Nanobody design against an arginine repressor

The target is an arginine repressor from a termite gut metagenome, possibly a single domain of the protein.

Target sequence: MQFSNNLAVIKTRPGYASGMAYDIDNRECRDILGTVAGDDTIILVLREKTKADAIRNFLSNIIPNV

Starting binder, a 118-residue nanobody: QVQLVESGGGLVQAGGSLRLSCAASRSLDDFLSIGWYRQAPGKQRELVADIVGLSYKKYADSVKGRFTIARDNAKNTAYLQMNSLKPEDTAVYYCNARDRRDDDDELWGQGTQVTVSS

In silico complex, binder last:
């Protein structure tokens, strides 16, 4: 998982990005404004000043190998 | 230890319906995905339907509108409702699950035969 300002980029197994993004959206994390999923890539739009460690901890129960 | 047990296969006339069950010995929440593949004689195994994560459902184009996948977390069971069956649906149907923590770790059931006669 890689951060750029208020964006986080997650690579997934091909075909799994949409399902994982759906799970992230259903958790309703306040620091995540939304997600966009391709086939193997999820982009998270993060609230300004969100700490990377907080997002990694949140995602550790949803995304393998974060 | 592999603990996926399929049931519900059998012989059915074209246009008929079957419901397959895949009982898991572990909580379905332990899986990143659970779903169904099929393999007809002389063909490669192909995805039929899959649930990725909690509720995101995917279907092969050839079964969309006819097959419905569902999960029942209380029973640790996934279901495949197969309607409007065609002879082309004849295959061995395999339950498959991928571990949530290590998605290279797959489980396969032993398979259940579905035969659709014309």
């Amino acid at each position: 998982m890689q951060f750029s300002n208020n964006l986080a980029v997650i690579k997934t197994r091909p075909g799994y990005a949409s399902g994982m993004a759906y799970d992230i959206d259903n958790r309703e994390c306040r620091d995540i404004l939304g997600t966009v999923a391709g086939d193997d890539t999820i982009i998270l739009v993060l609230r300004e000043k969100t700490k990377a460690d907080a997002i990694r901890n949140f995602l550790s129960n949803i995304i393998p190998n974060v | 230890q592999v603990q996926l047990v399929e049931s519900g296969g059998g012989l059915v006339q074209a246009g008929g319906s079957l419901r397959l069950s895949c009982a898991a010995s572990r909580s379905l929440d332990d899986f990143l995905s659970i779903g169904w593949y099929r393999q007809a004689p002389g063909k490669q195994r192909e995805l039929v339907a899959d649930i990725v994560g909690l509720s995101y459902k995917k279907y092969a184009d050839s079964v969309k509108g006819r097959f419905t996948i569902a999960r029942d977390n209380a029973k640790n069971t996934a279901y495949l409702q197969m309607n409007s069956l065609k002879p082309e649906d004849t295959a061995v149907y395999y339950c498959n699950a991928r571990d949530r923590r290590d998605d290279d770790d797959e489980l396969w059931g032993q398979g259940t035969q579905v035969t659709v006669s014309s």

The site spans the target helix carrying Y16, G19, Y22 and D23, the preceding loop with R13 and G15, and the C-terminal tail around P64. Numbering is sequential along each chain and follows no antibody scheme. All structures and effects here come from computation, not experiment. Each mutant is built on and compared with the current lead, initially the starting binder.

1. For the R98L+D104G mutant, the interface with the target is predicted to be weaker. In CDR3, R98 lies against target Y16 and hydrogen-bonds to it, but sits near the like charge of target R13, with which binder D104 forms a salt bridge. The mutant removes both favorable and unfavorable interactions and has no reliable pose, so neither mutation can be singled out.

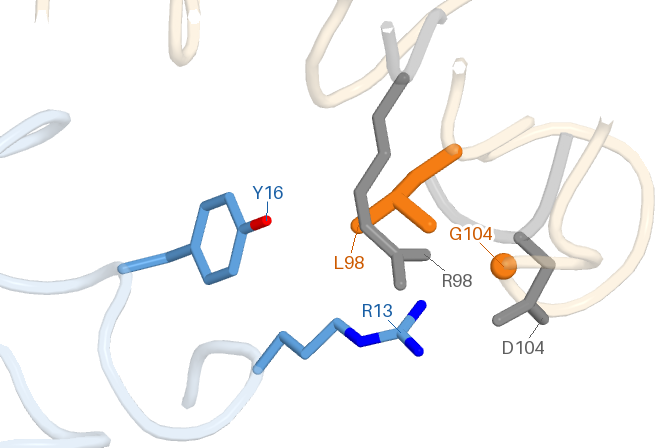
R98L+D104G near target R13 and Y16, with old side chains in gray, new ones in orange and target residues in blue. Only one of the repeated predictions is pictured each time, with dashes for its possible hydrogen bonds; the text follows the consensus of the predictions, so the two can differ.

2. If the binder takes on S55E+R98Q+D104W, its engagement with the target will likely be impaired. S55 in CDR2 only grazes target Y22, D23 and N26, and glutamate there could repel D23. Tryptophan cannot replace the D104 salt bridge. The mutant's placement is uncertain, leaving these explanations tentative.

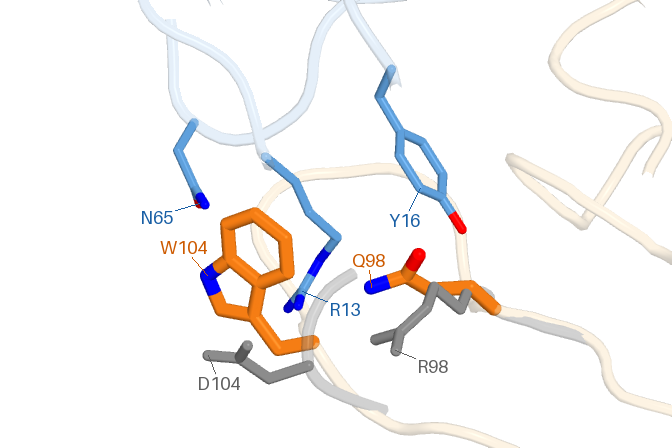
R98Q+D104W, laid onto the earlier design's pose, with target R13, Y16 and N65.

3. The predicted outcome of K58R+R98V+R101K is an improvement. R58 in CDR2 keeps the lysine's hydrogen bond to the target G15 backbone, K101 stays at the edge of the target's tail, and V98 just brushes target R13 and Y16. The salt bridge to R13 passes from binder D103 and D104 to E106. Relieving repulsion at 98 may help, although mutants 1 and 2 also remove that charge, in different combinations. This becomes the current lead.

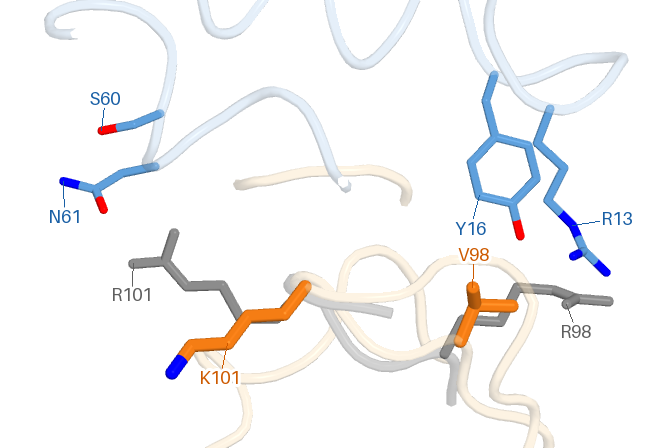
R98V+R101K with target R13, Y16, S60 and N61.

4. S33Y+D103S is expected to weaken the complex greatly. S33 in CDR1 touches and hydrogen-bonds to target Y16, where a second ring may not fit. D103 in CDR3 makes a backbone hydrogen bond to target R13 and rests on P64. No dependable pose emerges to show which change matters.

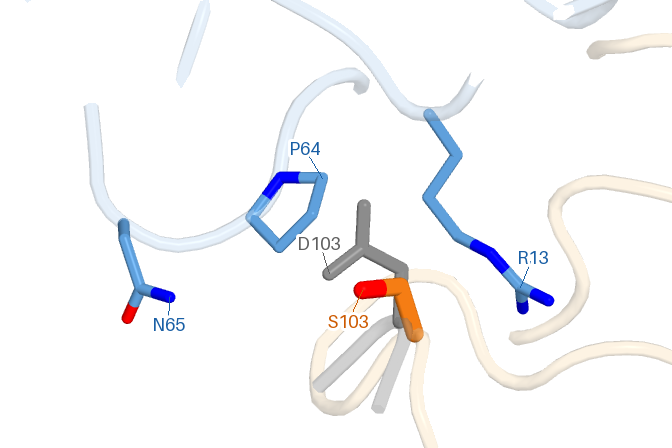
D103S with target R13, P64 and N65.

5. With R58Y, the binder is predicted to bind far more weakly than the current lead. The mutant cannot be placed with confidence. Lysine and arginine both hydrogen-bond to the target G15 backbone, suggesting that this spot needs a long, flexible donor that a rigid tyrosine cannot imitate.

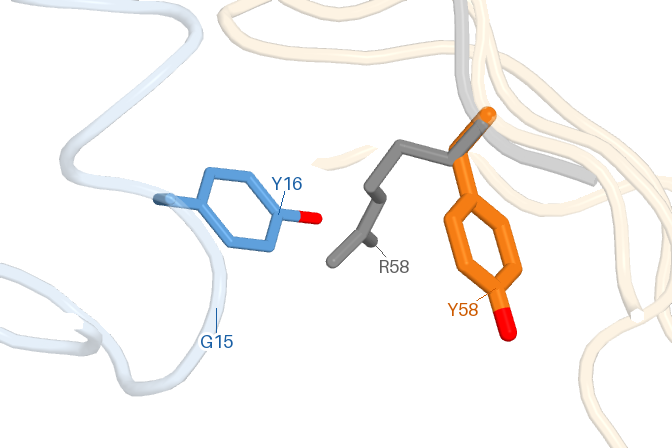
R58Y, laid onto the earlier design's pose, with target G15 and Y16.

6. Between the current lead and L32E+V52W, the lead is the better predicted binder by a wide margin. L32 in CDR1 fills a hydrophobic patch formed by target Y16, M20 and P64, and V52 in CDR2 sits against target Y16 and G19. Burying a charge or crowding the helix could each explain why the mutant finds no convincing pose.

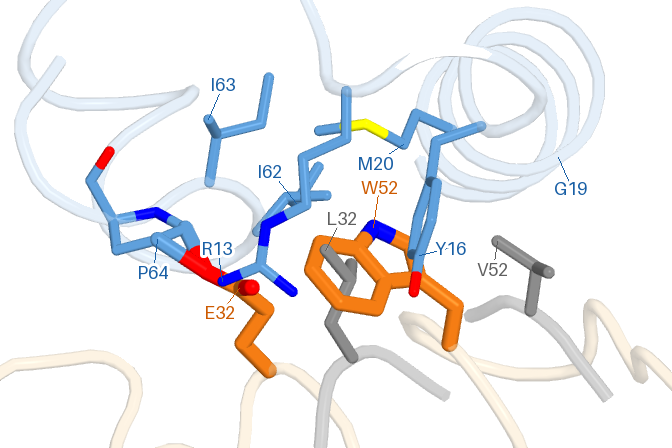
L32E+V52W with target Y16, G19, M20 and P64.

7. For the D103H mutant, the modelled interface is weaker. Histidine keeps both the backbone hydrogen bond to target R13 and the contact with P64, so the contacts do not explain the loss. A negative charge near R13 may be useful even without a direct salt bridge.

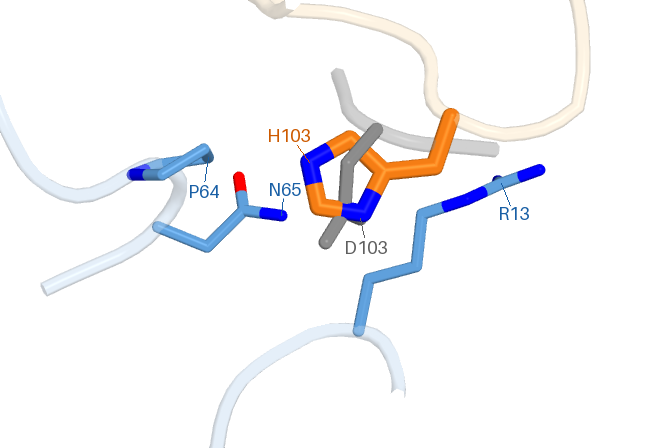
D103H with target R13, P64 and N65.

8. With S33L+G53R, engagement will likely be severely impaired. Leucine gives up the S33 hydrogen bond and adds bulk beside target Y16, while arginine puts a long chain where G53 in CDR2 skims target D23. Crowding is plausible, but the pose is too uncertain to confirm it.

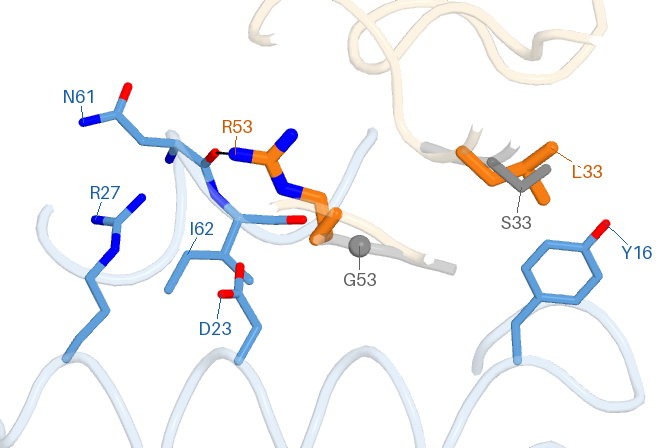
S33L+G53R with target Y16, D23 and R27.

9. The computed outcome of V98Q+K101Y+D103W is a large loss. V98 and K101 make only light contact, whereas D103 sits against target R13 and P64. Two new aromatic rings and one less acid may disturb CDR3, though no trustworthy pose is available.

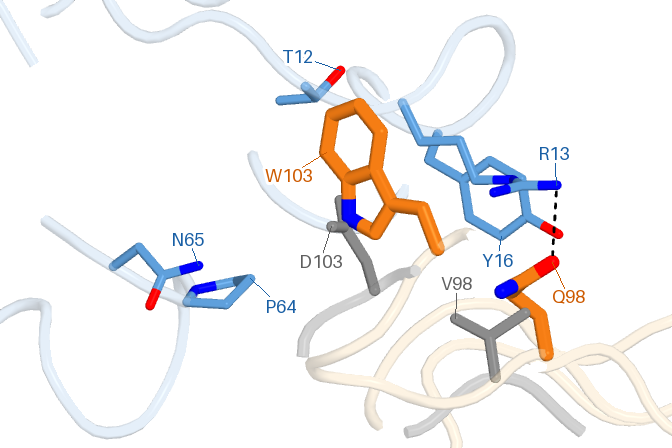
V98Q+D103W with target R13, Y16, P64 and N65.

10. L54G+Y56T is expected to strengthen the complex. In CDR2, G54 loses the leucine's side-chain contact with target D23 but keeps the backbone hydrogen bond. T56 covers only target G19, where tyrosine also reached S18 and Y22. Binder V52 leaves G19, R58 settles against target Y16, and R100 gains a salt bridge to target D23 and contact with I62. A trimmer CDR2 may let the binder seat better, and this mutant becomes the current lead.

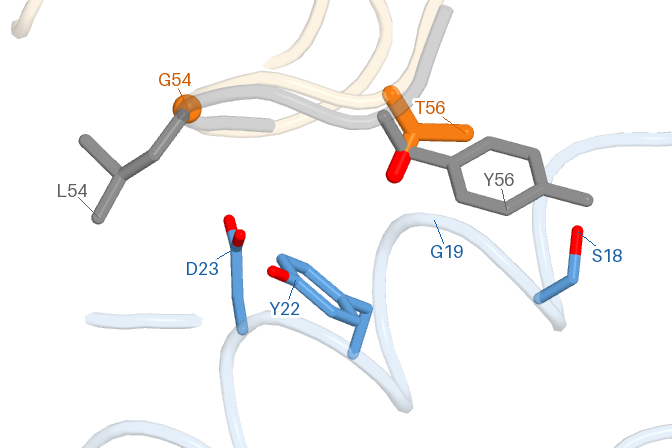
L54G+Y56T with target S18, G19, Y22 and D23.

11. The L32V+S55D+D103N mutant is predicted to bind much more weakly than the current lead. Valine may underfill the hydrophobic patch, and D55 brings an acid near target D23. Asparagine neutralizes D103, which now also lies against target R13 and hydrogen-bonds to N65. Without a reliable pose, the causes remain entangled.

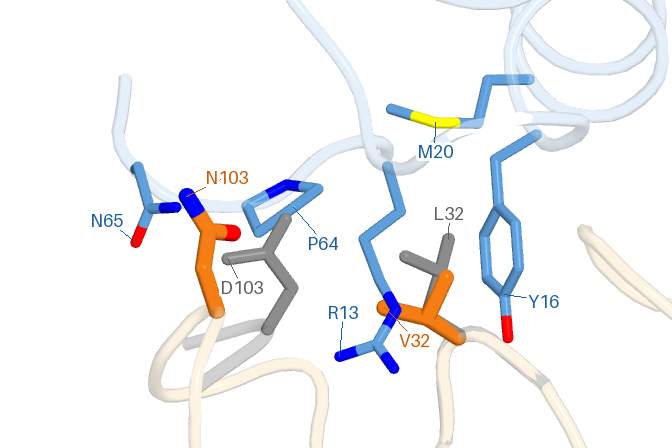
L32V+D103N, laid onto the earlier design's pose, with target R13, Y16, M20, P64 and N65.

12. Of the current lead and V52F+D102H, the predictions strongly favor the lead. V52 rests on target Y16, while D102 in CDR3 hardly reaches target P64 and N65. As in mutant 6, a ring at 52 accompanies an unresolved pose, hinting at limited room, though neither mutant tests it alone.

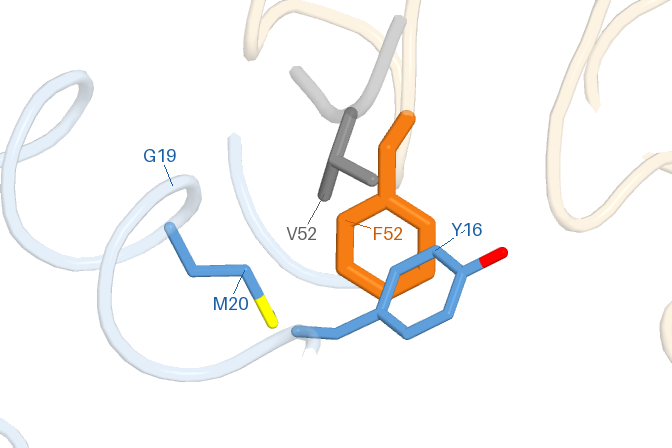
V52F with target Y16, G19 and M20.

13. For R100N+D102V+D103L, the interface is predicted to be far weaker. Asparagine cannot keep the R100 salt bridge to target D23 and is probably too short for its hydrogen bond to the I62 backbone. Leucine removes the polar side chain of D103 beside target R13 and N65. The model offers no firm placement for this less polar CDR3.

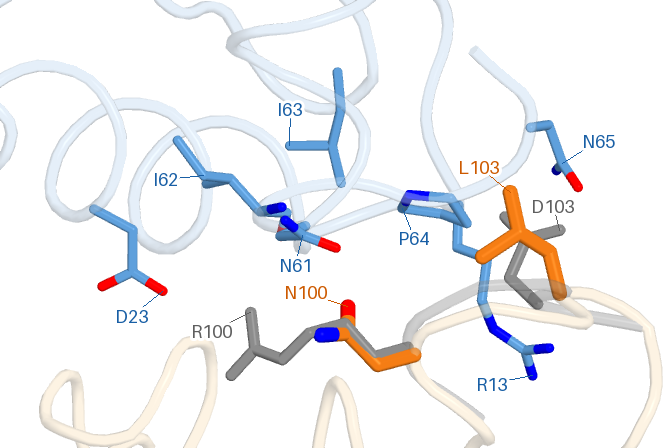
R100N+D103L, laid onto the earlier design's pose, with target R13, D23, I62 and N65.

14. If the binder takes on L32I+S33G, engagement will likely be enhanced. I32 covers target Y16, M20 and P64 as leucine does, while G33 loses the hydrogen bond and most contact with Y16. Binder V98 now meets Y16 and R58 lies against target G15, although R100 loses its salt bridge to target D23. Closer packing around Y16 may outweigh the polar losses. Both mutations pass into the current lead.

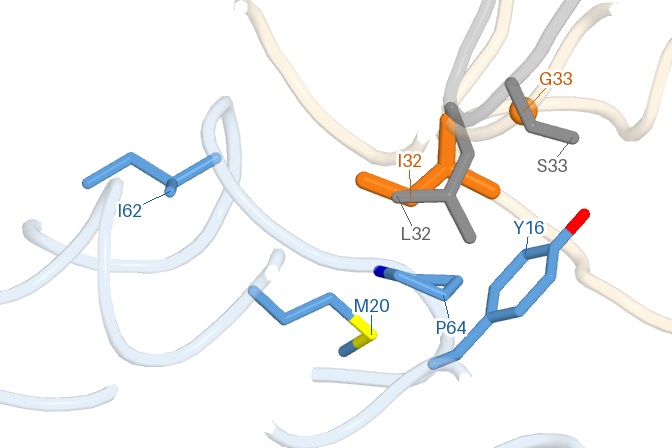
L32I+S33G with target Y16, M20, I62 and P64.

15. The predicted outcome of I32Y is a large loss. Tyrosine keeps the hydrophobic contacts, reaches target I63 and hydrogen-bonds to D23. However, binder R58 comes off target Y16, and R100 loses its bond to the target I62 backbone. The ring probably gains its own contacts by displacing others.

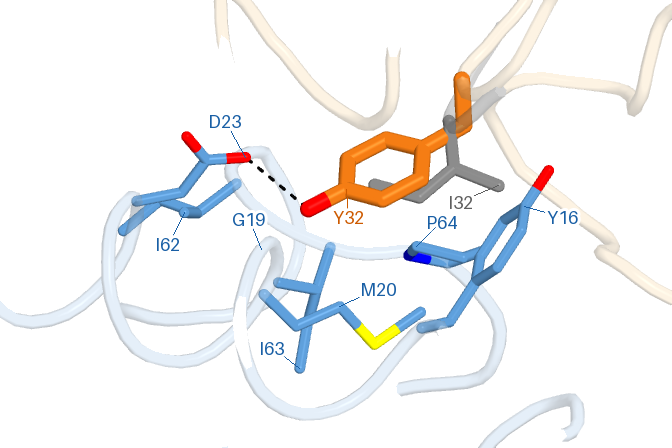
I32Y with target Y16, M20, D23, I63 and P64.

16. D105I is expected to strengthen the complex. Neither residue at this CDR3 position touches the target consistently, so contacts do not account for the gain. An indirect effect on loop shape or charge is possible. The mutation is carried into the current lead.

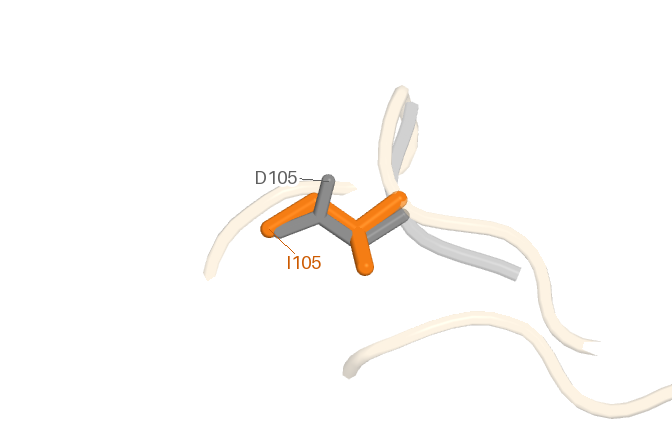
D105I, with no target residue close enough to be drawn.

17. With I32L+G54L+S55G, the binder is predicted to bind far more weakly than the current lead. L32 covers the same patch, L54 keeps the backbone bond and adds contact with target D23 and N26, and G55 loses its faint touch on the helix. Binder R100 again loses its bond to target I62. Renewed bulk at 54 may shift the binder, but that mutation is not isolated.

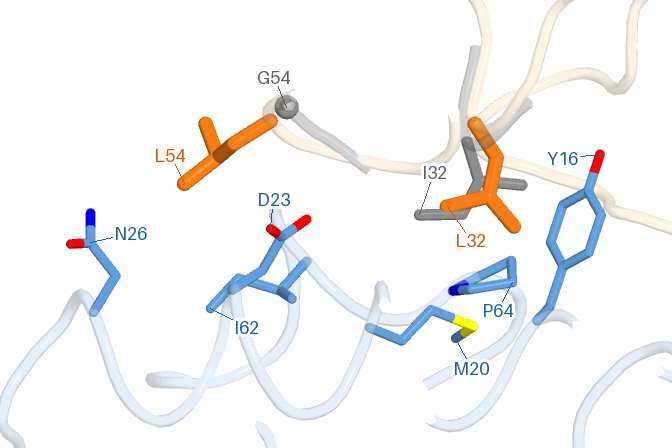
I32L+G54L with target Y16, M20, D23, N26 and P64.

The best design overall is mutant 16, carrying L32I+S33G+L54G+Y56T+K58R+R98V+R101K+D105I. It has a confidently modelled interface and is predicted to bind far better than the starting nanobody.

Final sequence: QVQLVESGGGLVQAGGSLRLSCAASRSLDDFIGIGWYRQAPGKQRELVADIVGGSTKRYADSVKGRFTIARDNAKNTAYLQMNSLKPEDTAVYYCNAVDRKDDDIELWGQGTQVTVSS

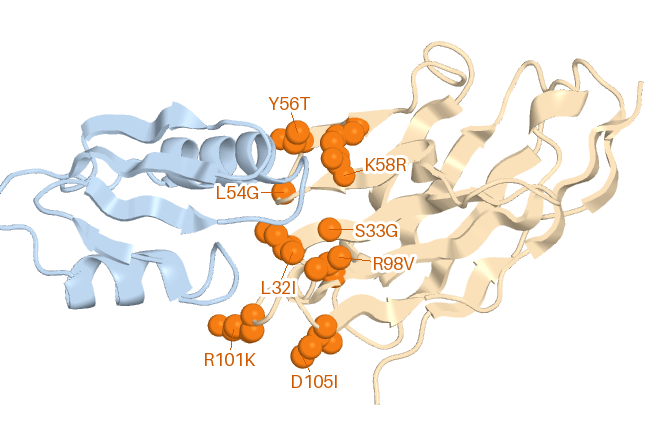
The whole final complex, with the target in pale blue, the binder in pale orange and side chains that differ from the start as orange spheres.

The predictions favor moderate-sized aliphatic side chains around target Y16: binder I32, which also covers target M20 and P64, along with V52 and V98. They favor small residues at binder 33, 54 and 56, with the G54 backbone bonding to target D23, and a long donor such as R58 reaching the target G15 backbone.

In CDR3, the favored arrangement pairs E106 with target R13 and keeps D103 against target R13, P64 and N65. Binder R100 bonds to the target I62 backbone, and K101 to the backbones of S60 and N65. I105 is preferred for reasons that remain unclear.

The clearest things to avoid are tyrosine at binder 32 or 58 and histidine at 103, each tested alone. Bulk at 33 and 52–54, acids at 32 or 55, and other replacements of D103 are disfavored only in combinations. Extra contacts at one position tend not to pay when they cost established ones elsewhere.